# Side-chain requirements for a minibinder against a Bacteroidales BACON domain protein

The target was a BACON domain-containing protein from Bacteroidales.

Target sequence: MKRLNFFKLLSLVMFSIFSSCSTPSFEETIDGKQSDTIGLSINDTTVDSNGKQLTATTQGMNWKFSEIYDNSKMIEFDNQTTLPFSINGEWFSIVKQSETKFAINVSPNKTGKCRVLEIVMVDRNYSCRLNISQNK

Starting minibinder sequence: SLERLIRRLEREMKPRAQESAEAREYYRLLKSVVRQTDVELEDAKDPEKVRRKHIKILRRLEREFQKYERRANQ

Predicted starting complex, target first:
């Protein structure tokens, strides 16, 4: 299924919620109307197979990591109560250095396959997604 | 109850989020609804109205997820 077809599915769900309630739509529930309280400095990035360190900053101070995926595998991690805070995978590490700064280290890719690190960050009801793709 | 519905949906969707990108988007929608519910309850003048609203939203999300699962099992 193409990415566009998935958005049509989401819109259909939102339409039904509108018709049954005086409260905000499902799209508004899914972060459609909230201001960006994170202000992430980087966008989705593709890195070559040699590996790379990326540094990101945020304008917000109250966000936390919510979900981390190595391709499809969900990476479990502890509560983010102290800094610096680290999340380590087989080919990446993520270090939150301060409330407004984190680094992503990507190891050389010797697998012969492209791979994707997906990072979801949240602040209250706002969320954003960052994908780091690495070439084979 | 709202909390029981949330726990059941998380238990159903979380394993599927590791199986496909489409299932993961349903899990992400669930997480977003939960976050929005928590925010609305913080200062709610009528918390039961907020809870009923989000139960309806979650039951709709459940129906869409079940439709997806039926397609994925064909």
């Amino acid at each position: 299924m193409k990415r566009l077809n998935f958005f049509k599915l989401l819109s259909l769900v939102m339409f039904s919620i509108f018709s049954s309630c005086s409260t905000p739509s499902f799209e508004e529930t899914i972060d459609g109307k909230q201001s960006d309280t994170i202000g992430l400095s980087i966008n989705d990035t593709t890195v070559d197979s040699n590996g790379k360190q990326l540094t990101a900053t945020t304008q917000g101070m109250n966000w936390k990591f919510s979900e981390i995926y190595d391709n499809s595998k969900m990476i479990e991690f502890d509560n983010q109560t102290t800094l610096p805070f680290s999340i380590n995978g087989e080919w990446f590490s993520i270090v939150k250095q301060s409330e407004t700064k984190f680094a992503i280290n990507v190891s050389p890719n010797k697998t012969g396959k492209c791979r994707v690190l997906e990072i979801v960050m949240v602040d209250r009801n706002y969320s954003c997604r960052l994908n780091i793709s690495q070439n084979k | 109850s709202l909390e029981r519905l949330i726990r059941r949906l998380e238990r159903e969707m979380k394993p599927r989020a590791q199986e496909s990108a489409e299932a993961r988007e349903y899990y992400r929608l669930l997480k977003s609804v939960v976050r929005q519910t928590d925010v609305e309850l913080e200062d709610a003048k009528d918390p039961e109205k907020v809870r009923r609203k989000h139960i309806k939203i979650l039951r709709r999300l459940e129906r869409e997820f079940q439709k997806y699962e039926r397609r994925a099992n064909q």

Nothing was measured experimentally; all structures and effects on binding are computational predictions.

## The second helix and its neighbours

The first variant introduced R28Q, K31Q, V33P and E42S into the starting design, which served as the initial reference. Binder Arg28 had formed a salt bridge with target Glu118 while lying against target Arg129, and binder Glu42 had paired with target Arg124. Binder Lys31 had grazed target Ser66 and Glu67, and binder Val33 had rested on target Phe26. Against the reference, the variant likely lost heavily on binding. It had no reliable pose. The missing charges or a proline within the helix could each have been responsible.

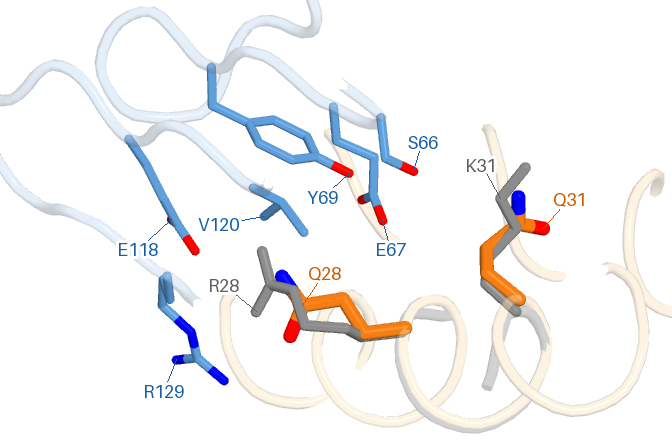
R28Q and K31Q overlaid on the earlier pose near target Ser66, Glu67, Glu118 and Arg129, with old side chains gray, new ones orange and target residues blue. Here and below, any dashes link polar atoms that lie close in one sampled model; the text goes by what most predictions agree on, which may be fewer bonds.

The second variant combined E22V, R24N, V33A and E42R. Binder Arg24 had lain against target Tyr69, hydrogen-bonded to the backbone of target Asn71 and paired with target Glu118. Binder Glu22, Val33 and Glu42 had contacted target Phe6, Phe26 and Arg124, respectively. These mutations yielded a much looser predicted binder, which could not be placed with confidence. Asparagine probably lacked the reach and charge of Arg24, and Arg42 may have repelled target Arg124, but neither effect was isolated.

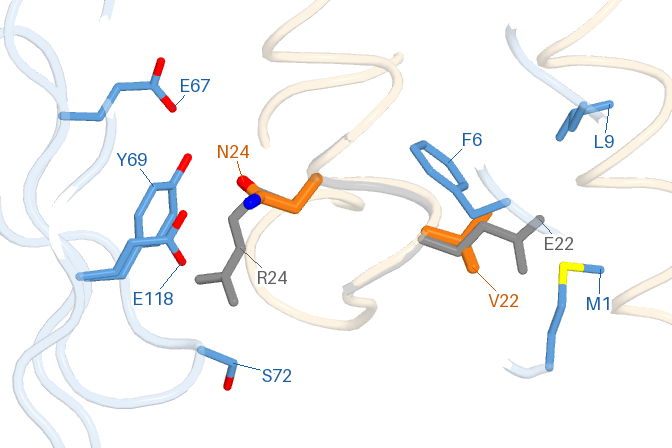
R24N and E22V overlaid on the earlier pose, with target Phe6, Tyr69, Ser72 and Glu118.

K14R and A21R were then tried together. Binder Lys14 had touched target Met74 and formed a salt bridge with target Glu76, whereas binder Ala21 had no consistent partner. Predicted binding rose, and this variant became the reference. Arg14 kept both interactions and Arg21 brushed target Val116, although binder Gln18 lost a backbone hydrogen bond to target Ser72. The added positive charge may have suited the target's acidic strands, but the gain could not be assigned to either mutation.

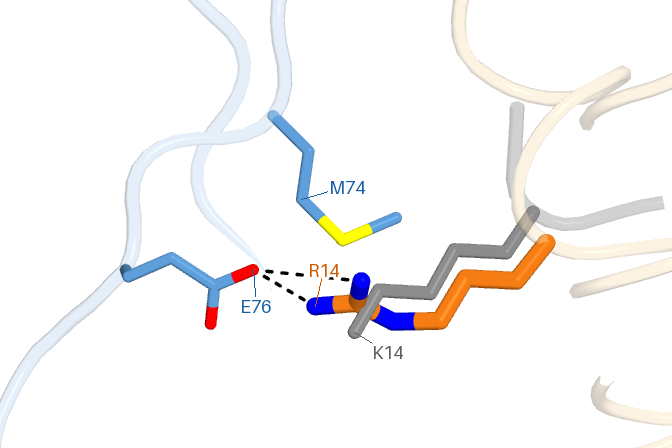
K14R beside target Met74 and Glu76.

R24Y alone replaced the binder arginine that engaged target Tyr69, Asn71 and Glu118. The model estimated that it greatly diminished binding, and no dependable pose emerged. Tyrosine can pack against an aromatic ring but cannot form a salt bridge. As with asparagine, the result suggested that this site needed the long, positively charged hydrogen-bond donor that arginine provides.

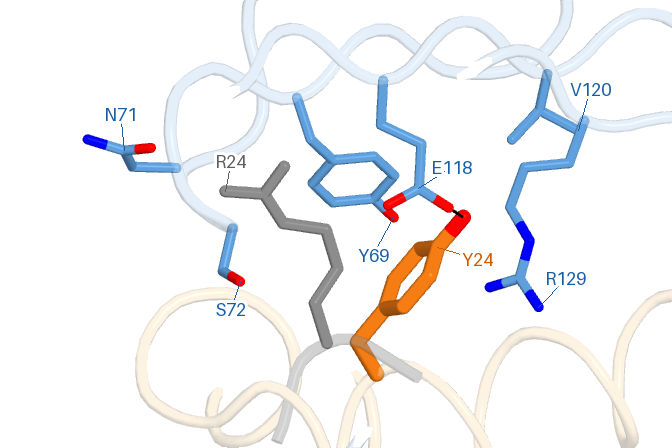
R24Y among target Tyr69, Asn71, Ser72 and Glu118.

## The Ser72–Met74 loop and the edges of the interface

The next variant carried Q18S, R21F, E22D and Y27E. Binder Gln18 had contacted target Met74 and hydrogen-bonded to its backbone, binder Arg21 had skimmed target Val116, and binder Tyr27 had lain against target Glu67; binder Glu22 no longer had a stable contact. The variant likely fell far behind the reference on binding. Its pose was unresolved. Serine may have been too short to reach the loop, and Glu27 may have been repelled by target Glu67.

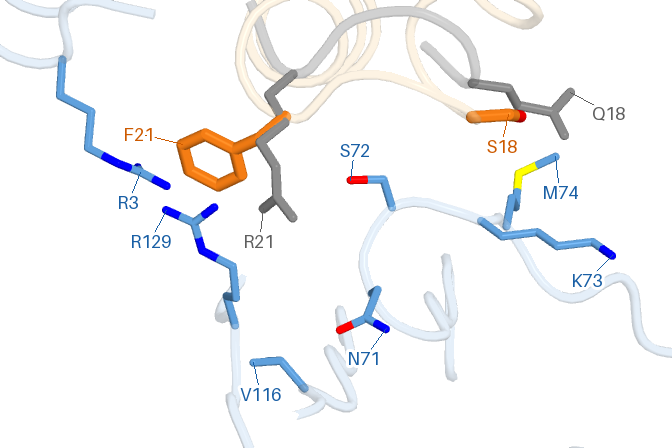
Q18S and R21F with target Ser72, Lys73, Met74, Val116 and Arg129.

Q18E, applied alone to the binder glutamine at target Met74, yielded a predicted binder about equivalent to the reference and was not retained. In a shifted pose, Glu18 preserved the backbone hydrogen bond and lay along target Ser72, Lys73 and Met74, while binder Val33 lost contact with target Thr29. The similar length and hydrogen-bond acceptors of glutamine and glutamate probably made them interchangeable.

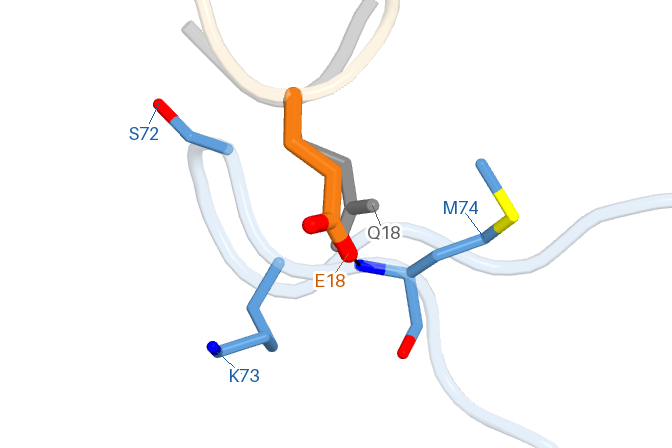
Q18E alongside target Ser72, Lys73 and Met74.

K53Y altered a third-helix residue of the binder that had only brushed target Pro24. Binding dropped sharply, according to the model. The pose moved, leaving Tyr53 in marginal contact with target Ile30. Binder Phe65 gained target Phe7, binder Val33 lost target Thr29, and binder Arg16 came up against the like-charged target Arg3. That repulsion may have contributed, but the contacts at position 53 did not explain so large a loss.

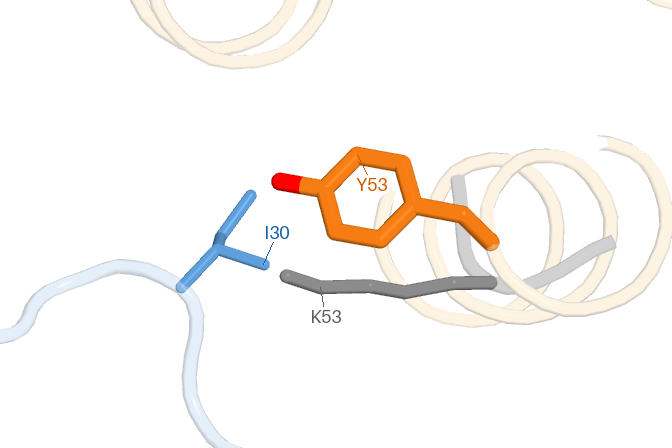
K53Y near target Ile30, with the earlier binder overlaid on the new pose.

Q18E reappeared with L29A, K31L and E64Q. Besides the hold of binder Gln18 on target Met74, binder Leu29 had packed against target Leu10 and Ile30. Binder Lys31 had lightly touched target Ser66 and Glu67, and binder Glu64 had grazed target Ile17. The model estimated that the combination boosted binding, and it became the reference.

In the adjusted pose, Glu18 again followed the loop, Leu31 settled against target Glu67, Gln64 met target Phe26, and Ala29 only skimmed that ring. Binder Gln36 lost target Thr29. Because Q18E had been neutral alone, the gain presumably required one or more of the other mutations, perhaps through closer packing at position 31 or 64.

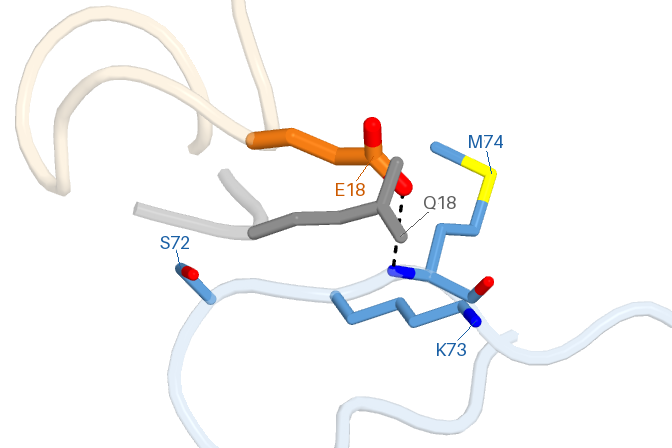
Q18E with the target loop residues Ser72, Lys73 and Met74.

## Contacts with Arg129, Phe26 and Arg124

E25M replaced a binder glutamate that had paired with target Arg129 and touched target Phe18. Against the reference, it likely lost by a wide margin on binding. The binder adopted a different pose, in which Met25 had no lasting partner. Methionine offers length without charge, so the salt bridge had probably helped to fix the binder's orientation.

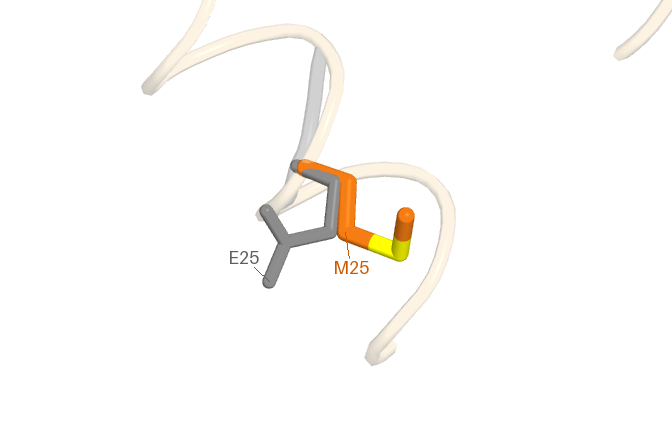
E25M, with the earlier binder overlaid on the new pose and no target residue near enough to draw.

L61F enlarged the binder side chain that had rested on target Phe26. It yielded a binder predicted to match the reference, which was kept. The pose shifted, and Phe61 made only slight contact with target Met14. The larger ring apparently added nothing useful, and the original leucine contact seemed dispensable.

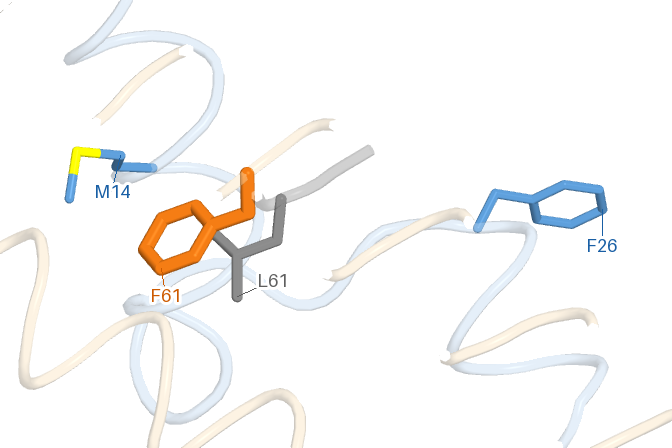
L61F with target Met14 and Phe26.

I57T was tried at a binder position that had contacted target Glu28 and Thr29. Modelled binding held steady, and the reference was unchanged. After a shift in pose, the smaller, polar Thr57 had no regular target contact. This part of the third helix therefore appeared to contribute little.

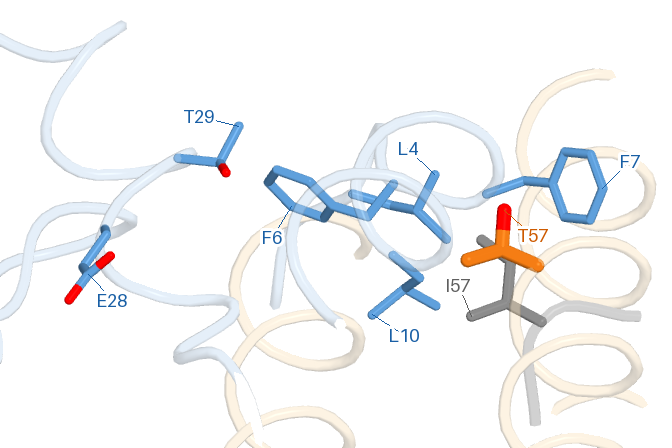
I57T with target Phe6, Leu10, Glu28 and Thr29.

E42N neutralised the binder glutamate that had formed a salt bridge with target Arg124. The model estimated that it diminished binding. The pose moved, and Asn42 found no steady partner. The acid probably secured this end of the second helix, consistent with the poor predictions for the earlier variants containing Ser42 or Arg42.

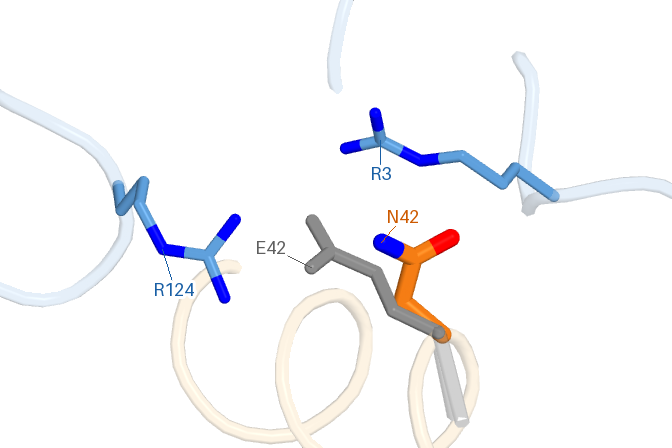
E42N with target Arg3 and Arg124, the earlier binder overlaid on the new pose.

## The Met74 and Asn125 loops

E18I replaced the binder glutamate that had run along target Ser72, Lys73 and Met74 and hydrogen-bonded to the Met74 backbone. It likely fell well short of the reference on binding. In the shifted pose, Ile18 touched only target Met74, while binder Glu25 gained contact with target Phe15. Isoleucine cannot hydrogen-bond through its side chain, and hydrophobic contact apparently failed to substitute for the bond that glutamine and glutamate had both made.

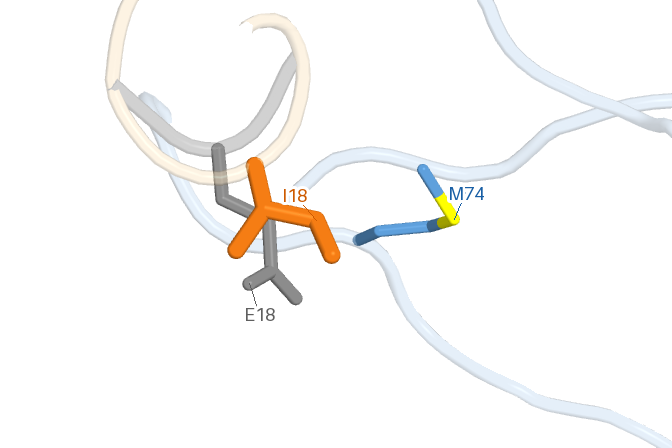
E18I beside target Met74.

The following variant combined E18N, Q36R, E40A and K53V. Binder Glu18 had held the Met74 loop, and binder Gln36 had hydrogen-bonded to target Asn125. Target Asp31 had lain near the like-charged binder Glu40 and paired with binder Lys53. Together the mutations yielded a looser predicted binder.

The pose shifted, and Asn18 kept the backbone hydrogen bond but lost its packing along the loop. Arg36 exchanged target Asn125 for contact with target Ile30 and a salt bridge to target Asp31. Ala40 had no stable contact, Val53 grazed target Phe6, and binder Arg35 stopped packing against target Arg124. The new charge pair seemingly did not offset the losses at both loops.

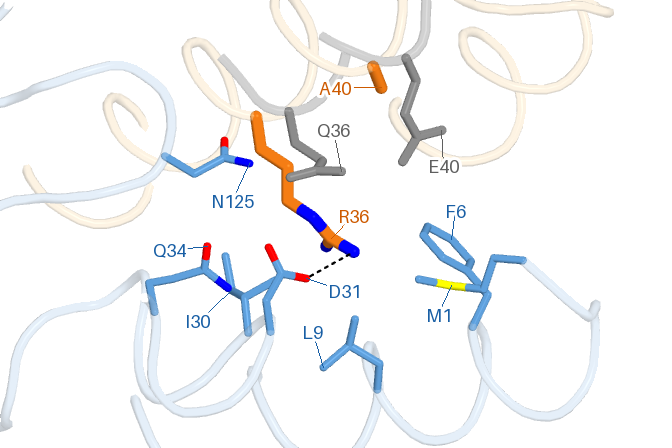
Q36R and E40A with target Ile30, Asp31, Gln34 and Asn125.

## The middle of the second helix and its surroundings

Y26L was tried on the binder tyrosine that had lain against target Pro24. Binding rose in the model, and the variant became the reference. Leu26 itself made no persistent target contact. The pose shifted, however, so that binder Arg28 packed against target Glu67 and Val120, while binder Arg21 approached the like-charged target Arg129. The benefit was probably indirect, with the smaller side chain letting the helix seat better on the target's strands.

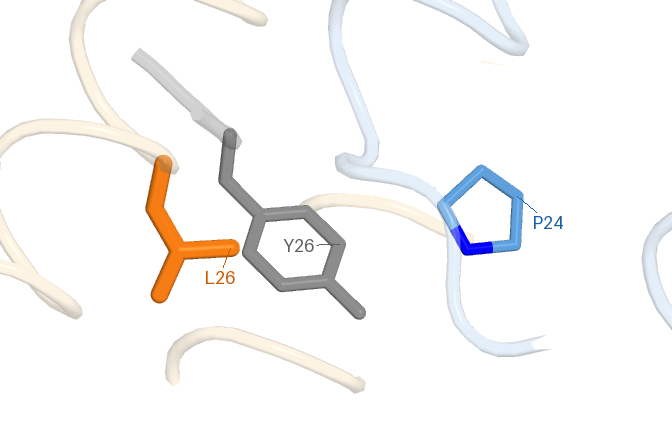
Y26L near target Pro24.

R28Q was then paired with Q64R. Binder Arg28 had by this stage formed salt bridges with target Glu67 and Glu118 and packed against target Val120, despite the nearby target Arg129. Binder Gln64 had only grazed target Phe26. The model estimated that the pair severely diminished binding, and it gave no credible pose. Removal of the positive charge between the target's glutamates was the more plausible cause, though Q64R could not be excluded.

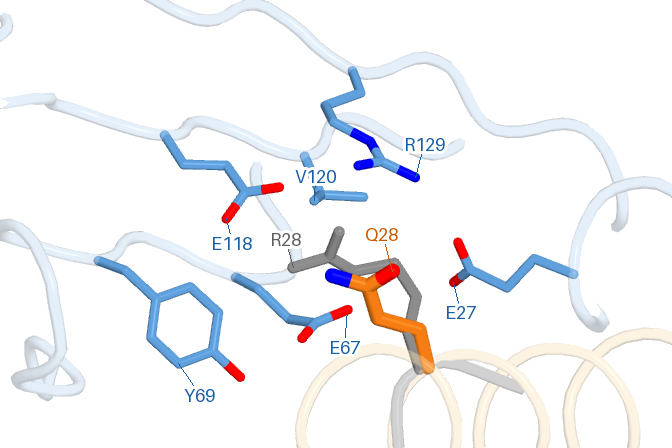
R28Q overlaid on the earlier pose, with target Glu67, Glu118, Val120 and Arg129.

E18W and Q36D altered binder Glu18, which had gripped the target's Met74 loop, and binder Gln36, which had touched and hydrogen-bonded to target Asn125. Against the reference, the variant likely lost badly on binding. Its placement was uncertain. Tryptophan may have crowded the loop and aspartate may have fallen short of target Asn125, but their effects were inseparable.

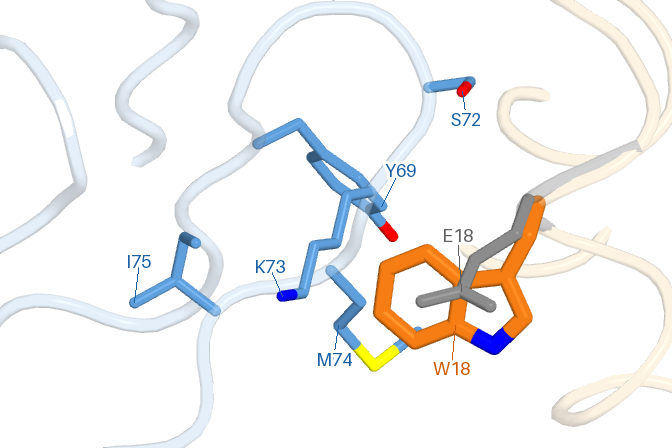
E18W overlaid on the earlier pose, with target Tyr69, Ser72, Lys73 and Met74.

A further variant carried A17E, R28Y, D43E and V50R. Binder Ala17 had lightly touched target Tyr69, Ser72 and Met74, and binder Arg28 had bridged target Glu67 and Glu118. Binder Asp43 and Val50 had no regular contacts. The mutations yielded a far looser predicted binder with no settled pose. Tyrosine, like glutamine, could not supply the charge at position 28, and Glu17 may also have crowded the loop.

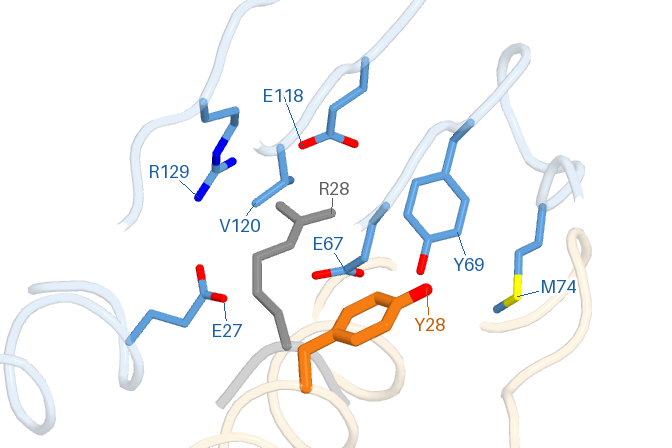
R28Y overlaid on the earlier pose, with target Glu67, Tyr69, Glu118, Val120 and Arg129.

## The interface as a whole

The best design carried K14R, Q18E, A21R, Y26L, L29A, K31L and E64Q. It was predicted to bind far better than the starting design, with a confidently modelled interface.

Final minibinder sequence: SLERLIRRLEREMRPRAEESREARELYRALLSVVRQTDVELEDAKDPEKVRRKHIKILRRLERQFQKYERRANQ

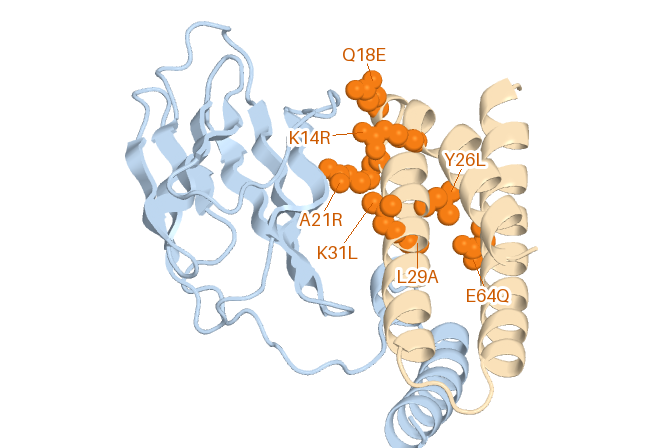
The final complex, with the target pale blue, the binder pale orange and side chains that differ from the start shown as orange spheres.

The predictions favored a binder whose second helix matched the charges on the target's strands and loops. Binder Arg21, Arg24 and Arg28 converged on target Glu118, with Arg28 also reaching target Glu67. Binder Glu25 and Glu42 paired with target Arg129 and Arg124, respectively. Single mutations supported the need for arginine at position 24 and acids at 25 and 42, whereas the case for Arg28 rested on combined mutations.

At the target's Met74 loop, the predictions favored glutamate or glutamine at binder position 18, long enough to pack and able to hydrogen-bond to the backbone. Binder Arg14 paired with target Glu76 nearby. Leucine was preferred to tyrosine at binder position 26. Binder Tyr27, Leu31, Val33, Arg35 and Val39 supplied further packing and Gln36 hydrogen-bonded to target Asn125, although none was tested alone.

Binder positions 57 and 61 tolerated the substitutions tried, without predicted gain. The changes to avoid, according to the predictions, were neutralising the central salt bridges or the one at position 42, placing a hydrophobic side chain at position 18, and introducing tyrosine at position 53.